# Recognition of a Helical Groove on Spindle and Kinetochore-Associated Protein 2

A phenylalanine near the C-terminal end of the target gave this binding site its most distinctive feature: an aromatic ring exposed among helices, with charged residues close by. It belonged to spindle and kinetochore-associated protein 2 (SKA2), part of a complex that helps chromosomes stay attached to spindle microtubules. The binder was a 66-residue minibinder built mainly from two helices.

Target sequence: MEAEVDKLELMFQKAESDLDYIQYRLEYEIKTNHPDSASEKNPVTLLKELSVIKSRYQTLYARFKPVAVEQKESKSRICATVKKTMNMIQKLQKQTDLELSPLTKEEKTAAEQFKFHMPDL

Starting binder sequence: MKDEIRKEFKEEIKIFEIIFRILERVAKKLNDGDAGEIKAFIKEIKRDIKDYTKKDKIFEDILDEI

This is the structural model for those sequences.
């Protein structure tokens, strides 16, 4: 599961929920009474501004969703091909006197983080 | 939240690039007869990381527009 893509999905869901709530509050104020002021901050003007914001978020989400699917597929291909390559190298290492350099600290950390992002070996 | 998401994208790409470099270094130590298919897979990994990085940039562009 891609945590960063999920976090971005959650941001879109929260924004939609917040905007829906604000819309409900503004509609309720219009329904029950008009605002005290005729300024640009009255509920009708704010509803028009809100509609623009909601439309922008809907458009961004429409761009986000297909790319999120493609990125998940791309990550899966990377992980699968790396696993295949590692297995082939390990097999050759057992068949030959292959001398491998020790991993640096950074390389060991990256390998561990990669294994946490993959299913069981 | 936005900055954390950007950082996580960059960290993930860095992990893939480090793994690619490890595999490339190991492949250089293999005999040519043994290494052909492994080297082809390593080229495939490099291409897939490049594609992944392009998709990550699209997400960064979306974050900039939010």
């Amino acid at each position: 599961m891609e945590a960063e893509v999920d976090k971005l999905e959650l941001m879109f869901q929260k924004a939609e929920s917040d905007l829906d709530y604000i819309q409900y509050r503004l509609e309720y104020e219009i329904k029950t009474n008009h605002p005290d002021s005729a300024s640009e901050k009255n509920p009708v003007t704010l509803l028009k501004e809100l509609s623009v914001i909601k439309s922008r978020y809907q458009t961004l989400y429409a761009r986000f969703k297909p790319v999120a699917v493609e990125q998940k597929e791309s990550k899966s291909r990377i992980c699968a091909t790396v696993k295949k390559t590692m297995n082939m190298i390990q097999k050759l290492q057992k068949q030959t006197d292959l001398e491998l350099s020790p991993l640096t600290k950074e390389e060991k950390t990256a390998a561990e983080q990669f294994k946490f992002h993959m299913p069981d070996l | 939240m936005k900055d954390e998401i950007r950082k996580e994208f960059k960290e993930e790409i860095k992990i893939f690039e480090i793994i690619f470099r490890i595999l490339e270094r190991v492949a250089k130590k293999l005999n040519d007869g043994d290494a052909g298919e492994i080297k082809a897979f390593i080229k495939e990994i490099k291409r897939d990381i490049k594609d992944y990085t392009k998709k990550d940039k699209i997400f960064e562009d979306i974050l900039d527009e939010i």

The phenylalanine was F114 of the target. In the starting model, binder residues I15, F16 and I19 on helix 1 gathered around it, while helix 2 ran along the target's T81, V82 and M88 and on toward F64 and V67. Salt bridges framed this greasy core, among them binder K14 with target E106 and binder E12 with target K75.

The structures and the outcomes below were all computed; they are a prediction model's reasonable guesses, not measurements. Each variant was compared with the baseline, the best design so far, and replaced it only if predicted to bind better.

## 1. K29N + I62L

Predicted binding by the K29N + I62L variant trailed that of the baseline. K29, at the end of helix 1, had hydrogen-bonded to target S101; N29 only grazed S101 and L98. On helix 2, I62 had packed against target F12, R63 and F64, whereas L62 touched R63 and V67. The loss of both aromatic neighbors at position 62 may have mattered, since the two side chains are equally greasy and differ only in shape. The baseline stayed as it was.

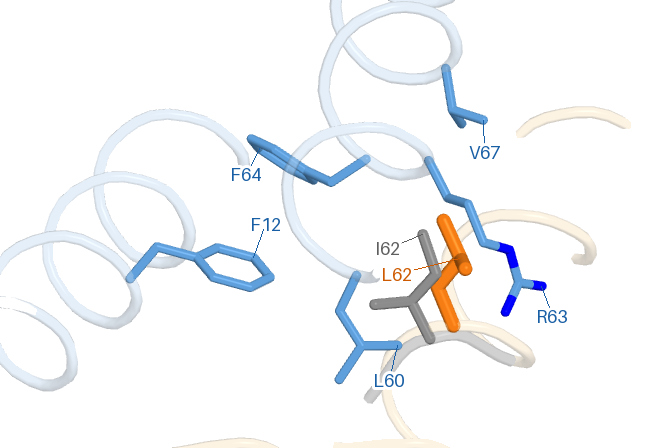
Close-up of I62L, with the old side chain in gray, the new one in orange and target residues F12, L60, R63, F64 and V67 in blue. Each close-up shows one of several predicted models, with close polar atoms joined by dashes; only those that persist from model to model count as bonds in the text.

## 2. F16M + L63Y

According to the structural model, F16M + L63Y decreased binding to the target. F16, in the middle of helix 1, had packed on target I78 and F114. M16 kept I78 but exchanged F114 for M118. Near the end of helix 2, Y63 held L63's contact with target L8 and added M11. Replacing an aromatic side chain beside F114 with a flexible one probably cost more than the extra contact at M11 returned, though the pair was never separated. Neither change was kept.

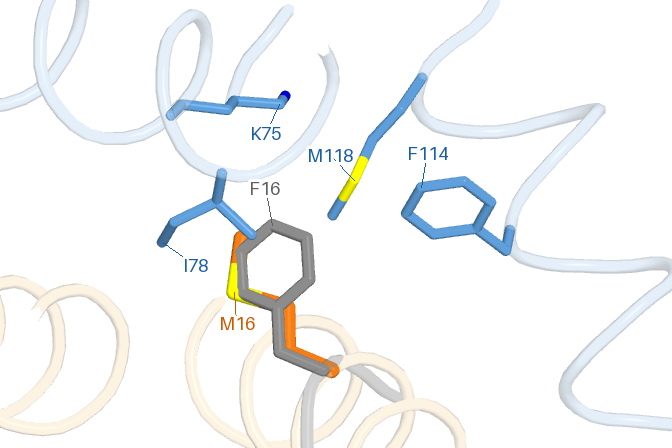
Close-up of F16M beside target residues K75, I78, F114 and M118.

## 3. E12R + I49Y

After E12R + I49Y, the binder was predicted to show a loss in affinity relative to the baseline. E12, on helix 1, had formed a salt bridge with target K75 despite lying near the acidic E2 and E4. R12 turned instead to E4, forming a salt bridge there and packing on M1. On helix 2, Y49 gained packing on target I78, which I49 had hardly reached. Meanwhile, binder I19 and L23 lost contacts with V82. Placing a positive charge where K75 had been paired was a plausible cause. The baseline was retained.

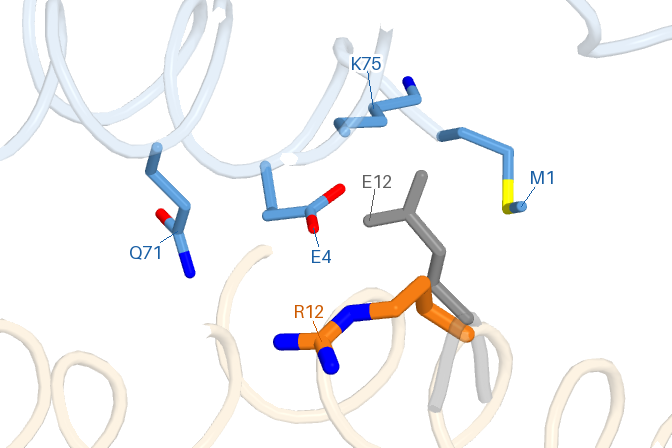
Close-up of E12R among target residues M1, E4, Q71 and K75.

## 4. E12D + F41N

With E12D + F41N in the sequence, predicted affinity was essentially unchanged. D12 was shorter than E12 but still acidic, and it kept the salt bridge with target K75. On helix 2, F41 had packed on target T81 and M88; N41 gave up M88, packed on T81 and T85, and hydrogen-bonded to T85. That new polar contact may have offset the lost greasy one. As a tie, the variant did not displace the baseline.

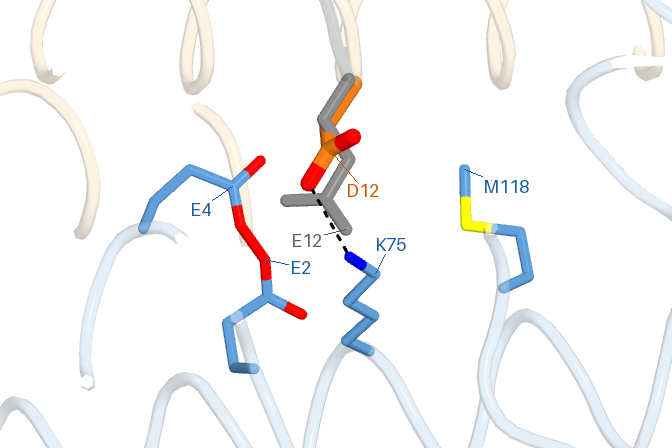
Close-up of E12D with target residues E2, E4, K75 and M118.

## 5. F9L + F59L

With F9L + F59L in place, the binder was predicted to match the baseline. L9, on helix 1, held the same contact with target E4 that F9 had made. F59, on helix 2, had spread across target V5, L8, F64, V67, A68 and Q71, while L59 kept only L8, F64 and V67. Leucine's greasy character probably preserved enough of the core to make up for its smaller size. The starting sequence remained the baseline.

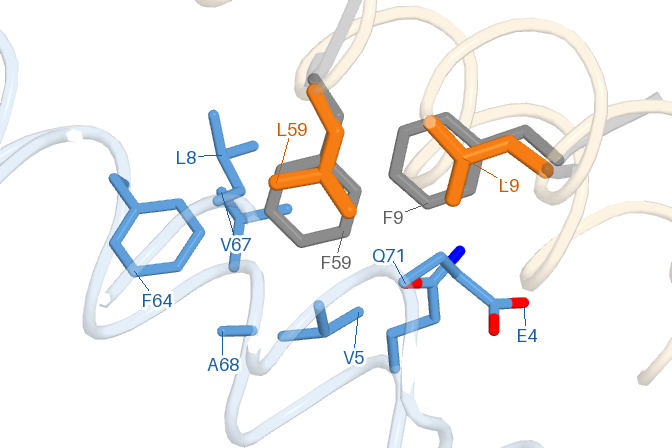
Close-up of F9L and F59L around target residues E4, V5, L8, F64, V67, A68 and Q71.

## 6. E37D + F41Y

When E37D + F41Y was applied, contact with the target was predicted to persist at about the same strength. Both positions lie on helix 2. E37 had packed on target M88, which the shorter D37 only brushed. Y41 kept F41's contacts with T81 and M88 and added K84. Tyrosine retained the aromatic ring, which plausibly explains why the site tolerated it. The baseline did not change.

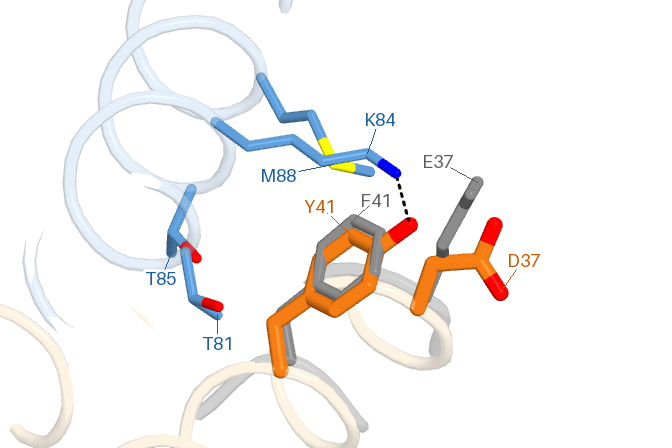
Close-up of E37D and F41Y near target residues T81, K84, T85 and M88.

## 7. L23F + D56N

Predicted binding by the L23F + D56N variant surpassed that of the baseline. L23, on helix 1, had packed on target V82 and T85; F23 kept both and extended to M86 and I89. On helix 2, N56 preserved D56's hydrogen bond to target Q71 while shedding its negative charge. The wider greasy contact of F23 was the likelier source of the gain, but the two changes were not tested apart. Both were carried forward into the new baseline.

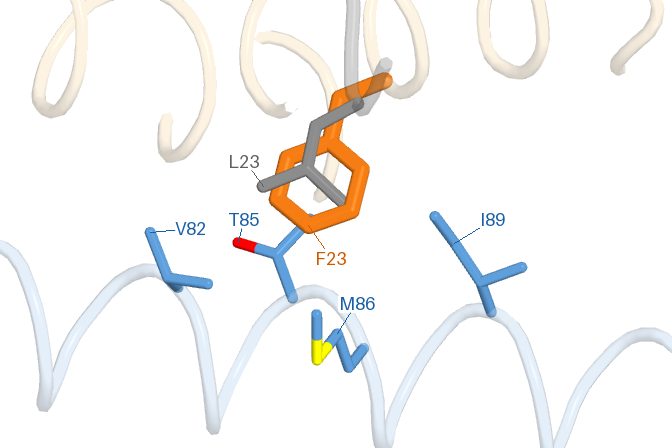
Close-up of L23F against target residues V82, T85, M86 and I89.

## 8. F9Y + F59Y

According to the structural model, F9Y + F59Y decreased binding to the target. In the new baseline, F9 packed on target V5 and Q71; Y9 hydrogen-bonded to Q71 instead. Y59 kept L8, F64 and V67 and gained Q71, but lost V5 and A68. Elsewhere, binder E44 and Y52 lost hydrogen bonds to T81 and Q71. Adding polar hydroxyls to a largely greasy patch may have been unfavorable. The baseline kept both phenylalanines.

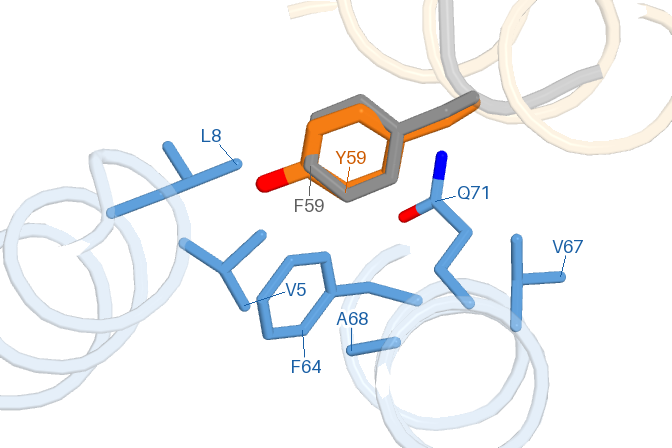
Close-up of F59Y with target residues V5, L8, F64, V67, A68 and Q71.

## 9. R25K + K29E

After R25K + K29E, the binder was predicted to show parity in affinity with the baseline. On helix 1, K25 maintained R25's salt bridge with target E107, as expected from its matching charge. E29 still hydrogen-bonded to S101, through both its side chain and its backbone, and also packed on L100. With the main polar contacts preserved, a similar result was reasonable. Neither change was adopted.

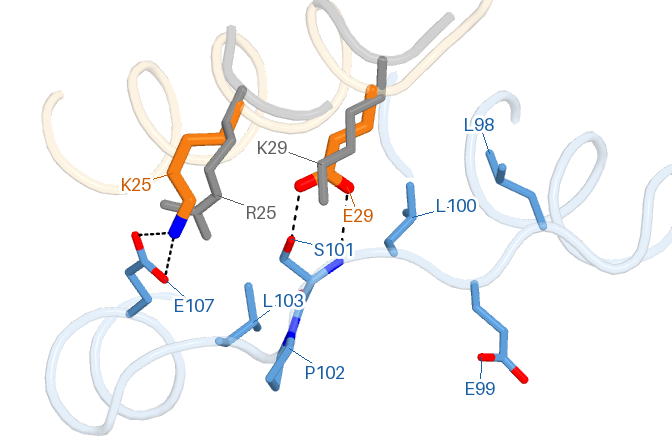
Close-up of R25K and K29E near target residues L98, E99, L100, S101, P102, L103 and E107.

## 10. I5R + F41V

With I5R + F41V in the sequence, predicted affinity was lower. I5, near the start of helix 1, had made only slight contact with target E4 and L8; R5 hydrogen-bonded to Q71. On helix 2, F41 had packed on T81, K84 and M88, but V41 reached only T85. The small valine probably left part of that surface uncovered, although I5R could also have contributed. The baseline kept I5 and F41.

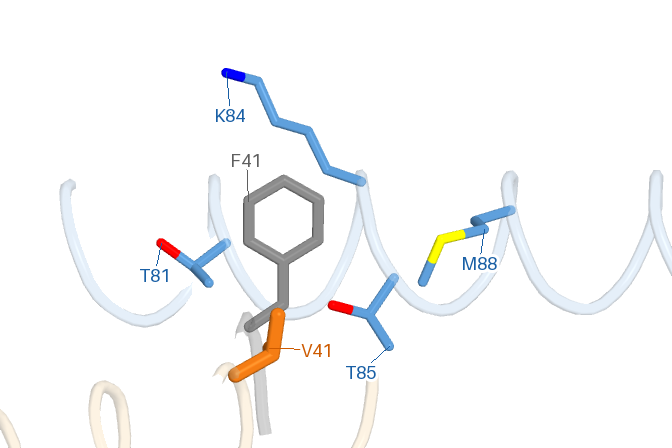
Close-up of F41V beside target residues T81, K84, T85 and M88.

## 11. I18F + E37D

With I18F + E37D in place, the binder was predicted to underperform the baseline. I18, on helix 1, had packed on target E106, E107 and A110. F18 retained E106 and A110 but lost E107. On helix 2, D37 kept E37's contact with M88. The bulkier ring may therefore have fitted less well at position 18, but the contacts alone did not settle the matter. The baseline was unaltered.

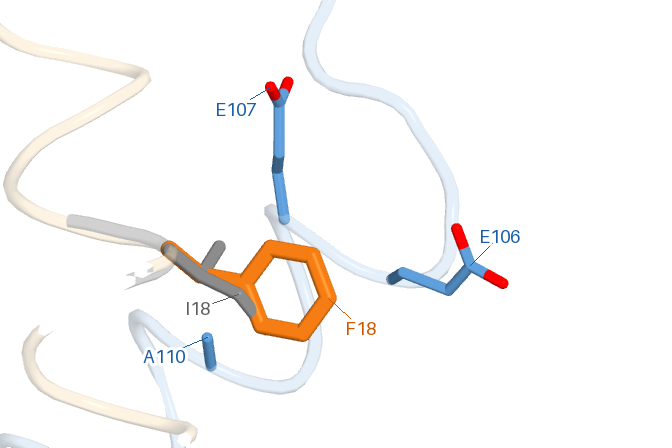
Close-up of I18F with target residues E106, E107 and A110.

## 12. E11R + F59L

When E11R + F59L was applied, contact with the target was predicted to strengthen. E11, on helix 1, had no steady partner on the target; R11 packed on H117. On helix 2, L59 kept F64 and V67 and gained Q71, while losing V5, L8 and A68. The new contact at H117 may have helped, but the contribution of each change remained unresolved. Both joined L23F and D56N in the new baseline.

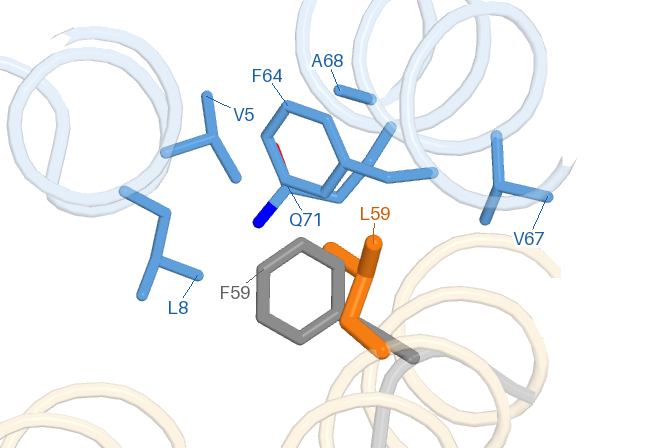
Close-up of F59L around target residues V5, L8, F64, V67, A68 and Q71.

## 13. I22R + R25K

Predicted binding by the I22R + R25K variant resembled that of the baseline. On helix 1, R22 kept I22's packing on target L103 and E107, and added a salt bridge with E107 and hydrogen bonds to S101. K25 preserved the salt bridge with E107. Binder K29, however, lost its hydrogen bond to S101, which may have offset part of the gain. The baseline stood.

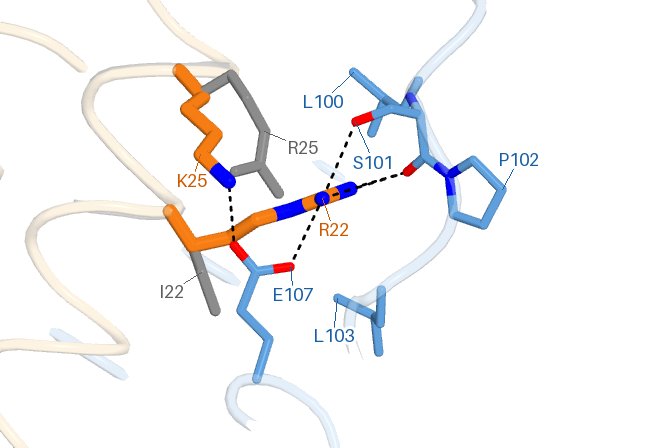
Close-up of I22R and R25K near target residues L100, S101, P102, L103 and E107.

## 14. E8I + V26D

According to the structural model, E8I + V26D left binding to the target essentially unaffected. On helix 1, I8 kept E8's packing on target E4 while removing a like charge. Further along, D26 held L100 but lost V26's contact with I89. Relief of repulsion at E4 might have balanced that lost greasy contact. Neither change entered the baseline.

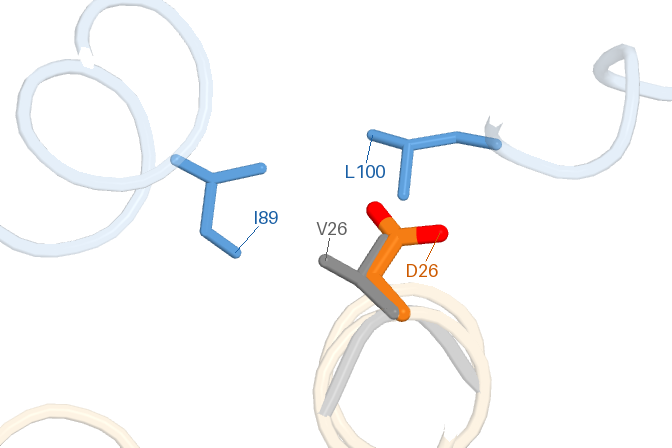
Close-up of V26D beside target residues I89 and L100.

## 15. K29S + I66V

After K29S + I66V, the binder was predicted to show parity in affinity with the baseline. S29, at the end of helix 1, lost K29's hydrogen bond to target S101 and made only slight contact with L98 and L100. In the C-terminal loop, V66 kept I66's contact with F12 and replaced M11 with Y57. Valine's similar greasy character probably suited this pocket. The baseline sequence was retained.

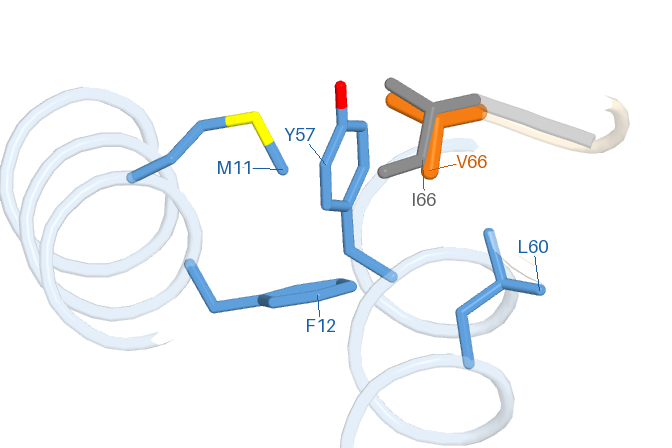
Close-up of I66V among target residues M11, F12, Y57 and L60.

## 16. Y52F + K55A

With Y52F + K55A in the sequence, predicted affinity was about the same. On helix 2, F52 kept packing on target Q71, K75 and I78 but lost Y52's hydrogen bonds to Q71 and S74. A55 retained only Q71, giving up V67 and the salt bridge with E70. The contacts did not explain why these losses carried so little predicted cost. The baseline was not replaced.

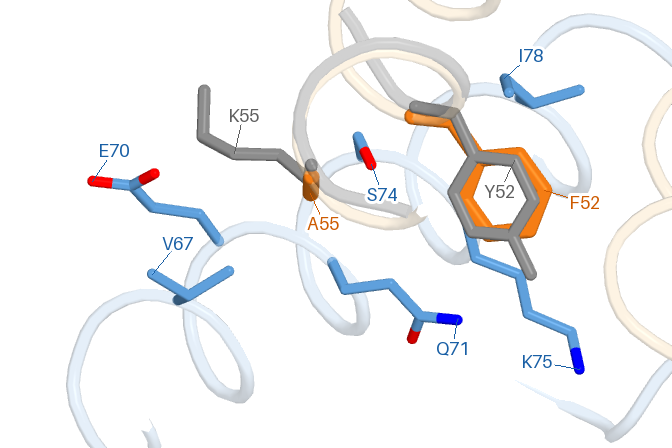
Close-up of Y52F and K55A with target residues V67, E70, Q71, S74, K75 and I78.

## The final design

The best design overall was the E11R + F59L variant, which also carried L23F and D56N. It was predicted to bind better than the starting design.

Final binder sequence: MKDEIRKEFKREIKIFEIIFRIFERVAKKLNDGDAGEIKAFIKEIKRDIKDYTKKNKILEDILDEI

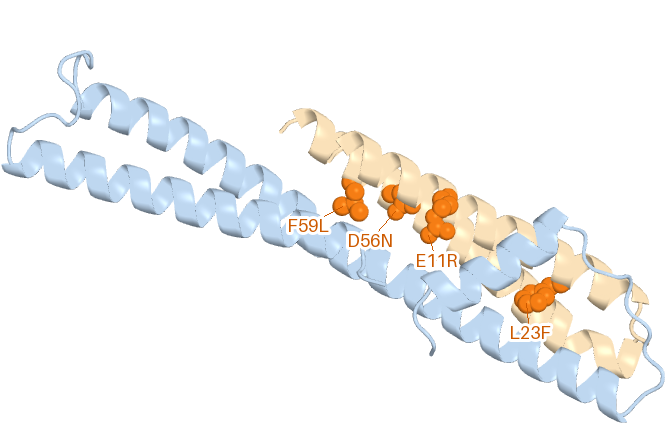
The whole final complex, with the target in pale blue, the binder in pale orange and the side chains that differ from the start as orange spheres.

## What this target wants from a binder

The predictions favored a greasy spine on helix 1. Position 23 appeared to want a large aromatic side chain against V82, T85, M86 and I89, and phenylalanine at 16 seemed preferable to methionine beside F114. Isoleucine looked safer than phenylalanine at 18. Each of these lessons came from paired changes and remains tentative.

On helix 2, position 59 accepted phenylalanine or leucine against F64 and V67, while tyrosine appeared only in a weaker pair. Position 41 tolerated phenylalanine, tyrosine or asparagine near T81; valine, tested alongside I5R, may have been too small.

Charge mattered selectively. An acid at 12 suited K75, and either aspartate or glutamate served, whereas arginine there was best avoided. A positive side chain at 25 matched E107, with lysine and arginine both acceptable. Arginine at 11 was a promising partner for H117.

Other contacts seemed dispensable in the combinations tried: the hydrogen bond from position 29 to S101, and the polar contacts of Y52 and K55. The predictions thus favored filling the greasy core and matching charge at K75 and E107 before adding polar contacts at the edges.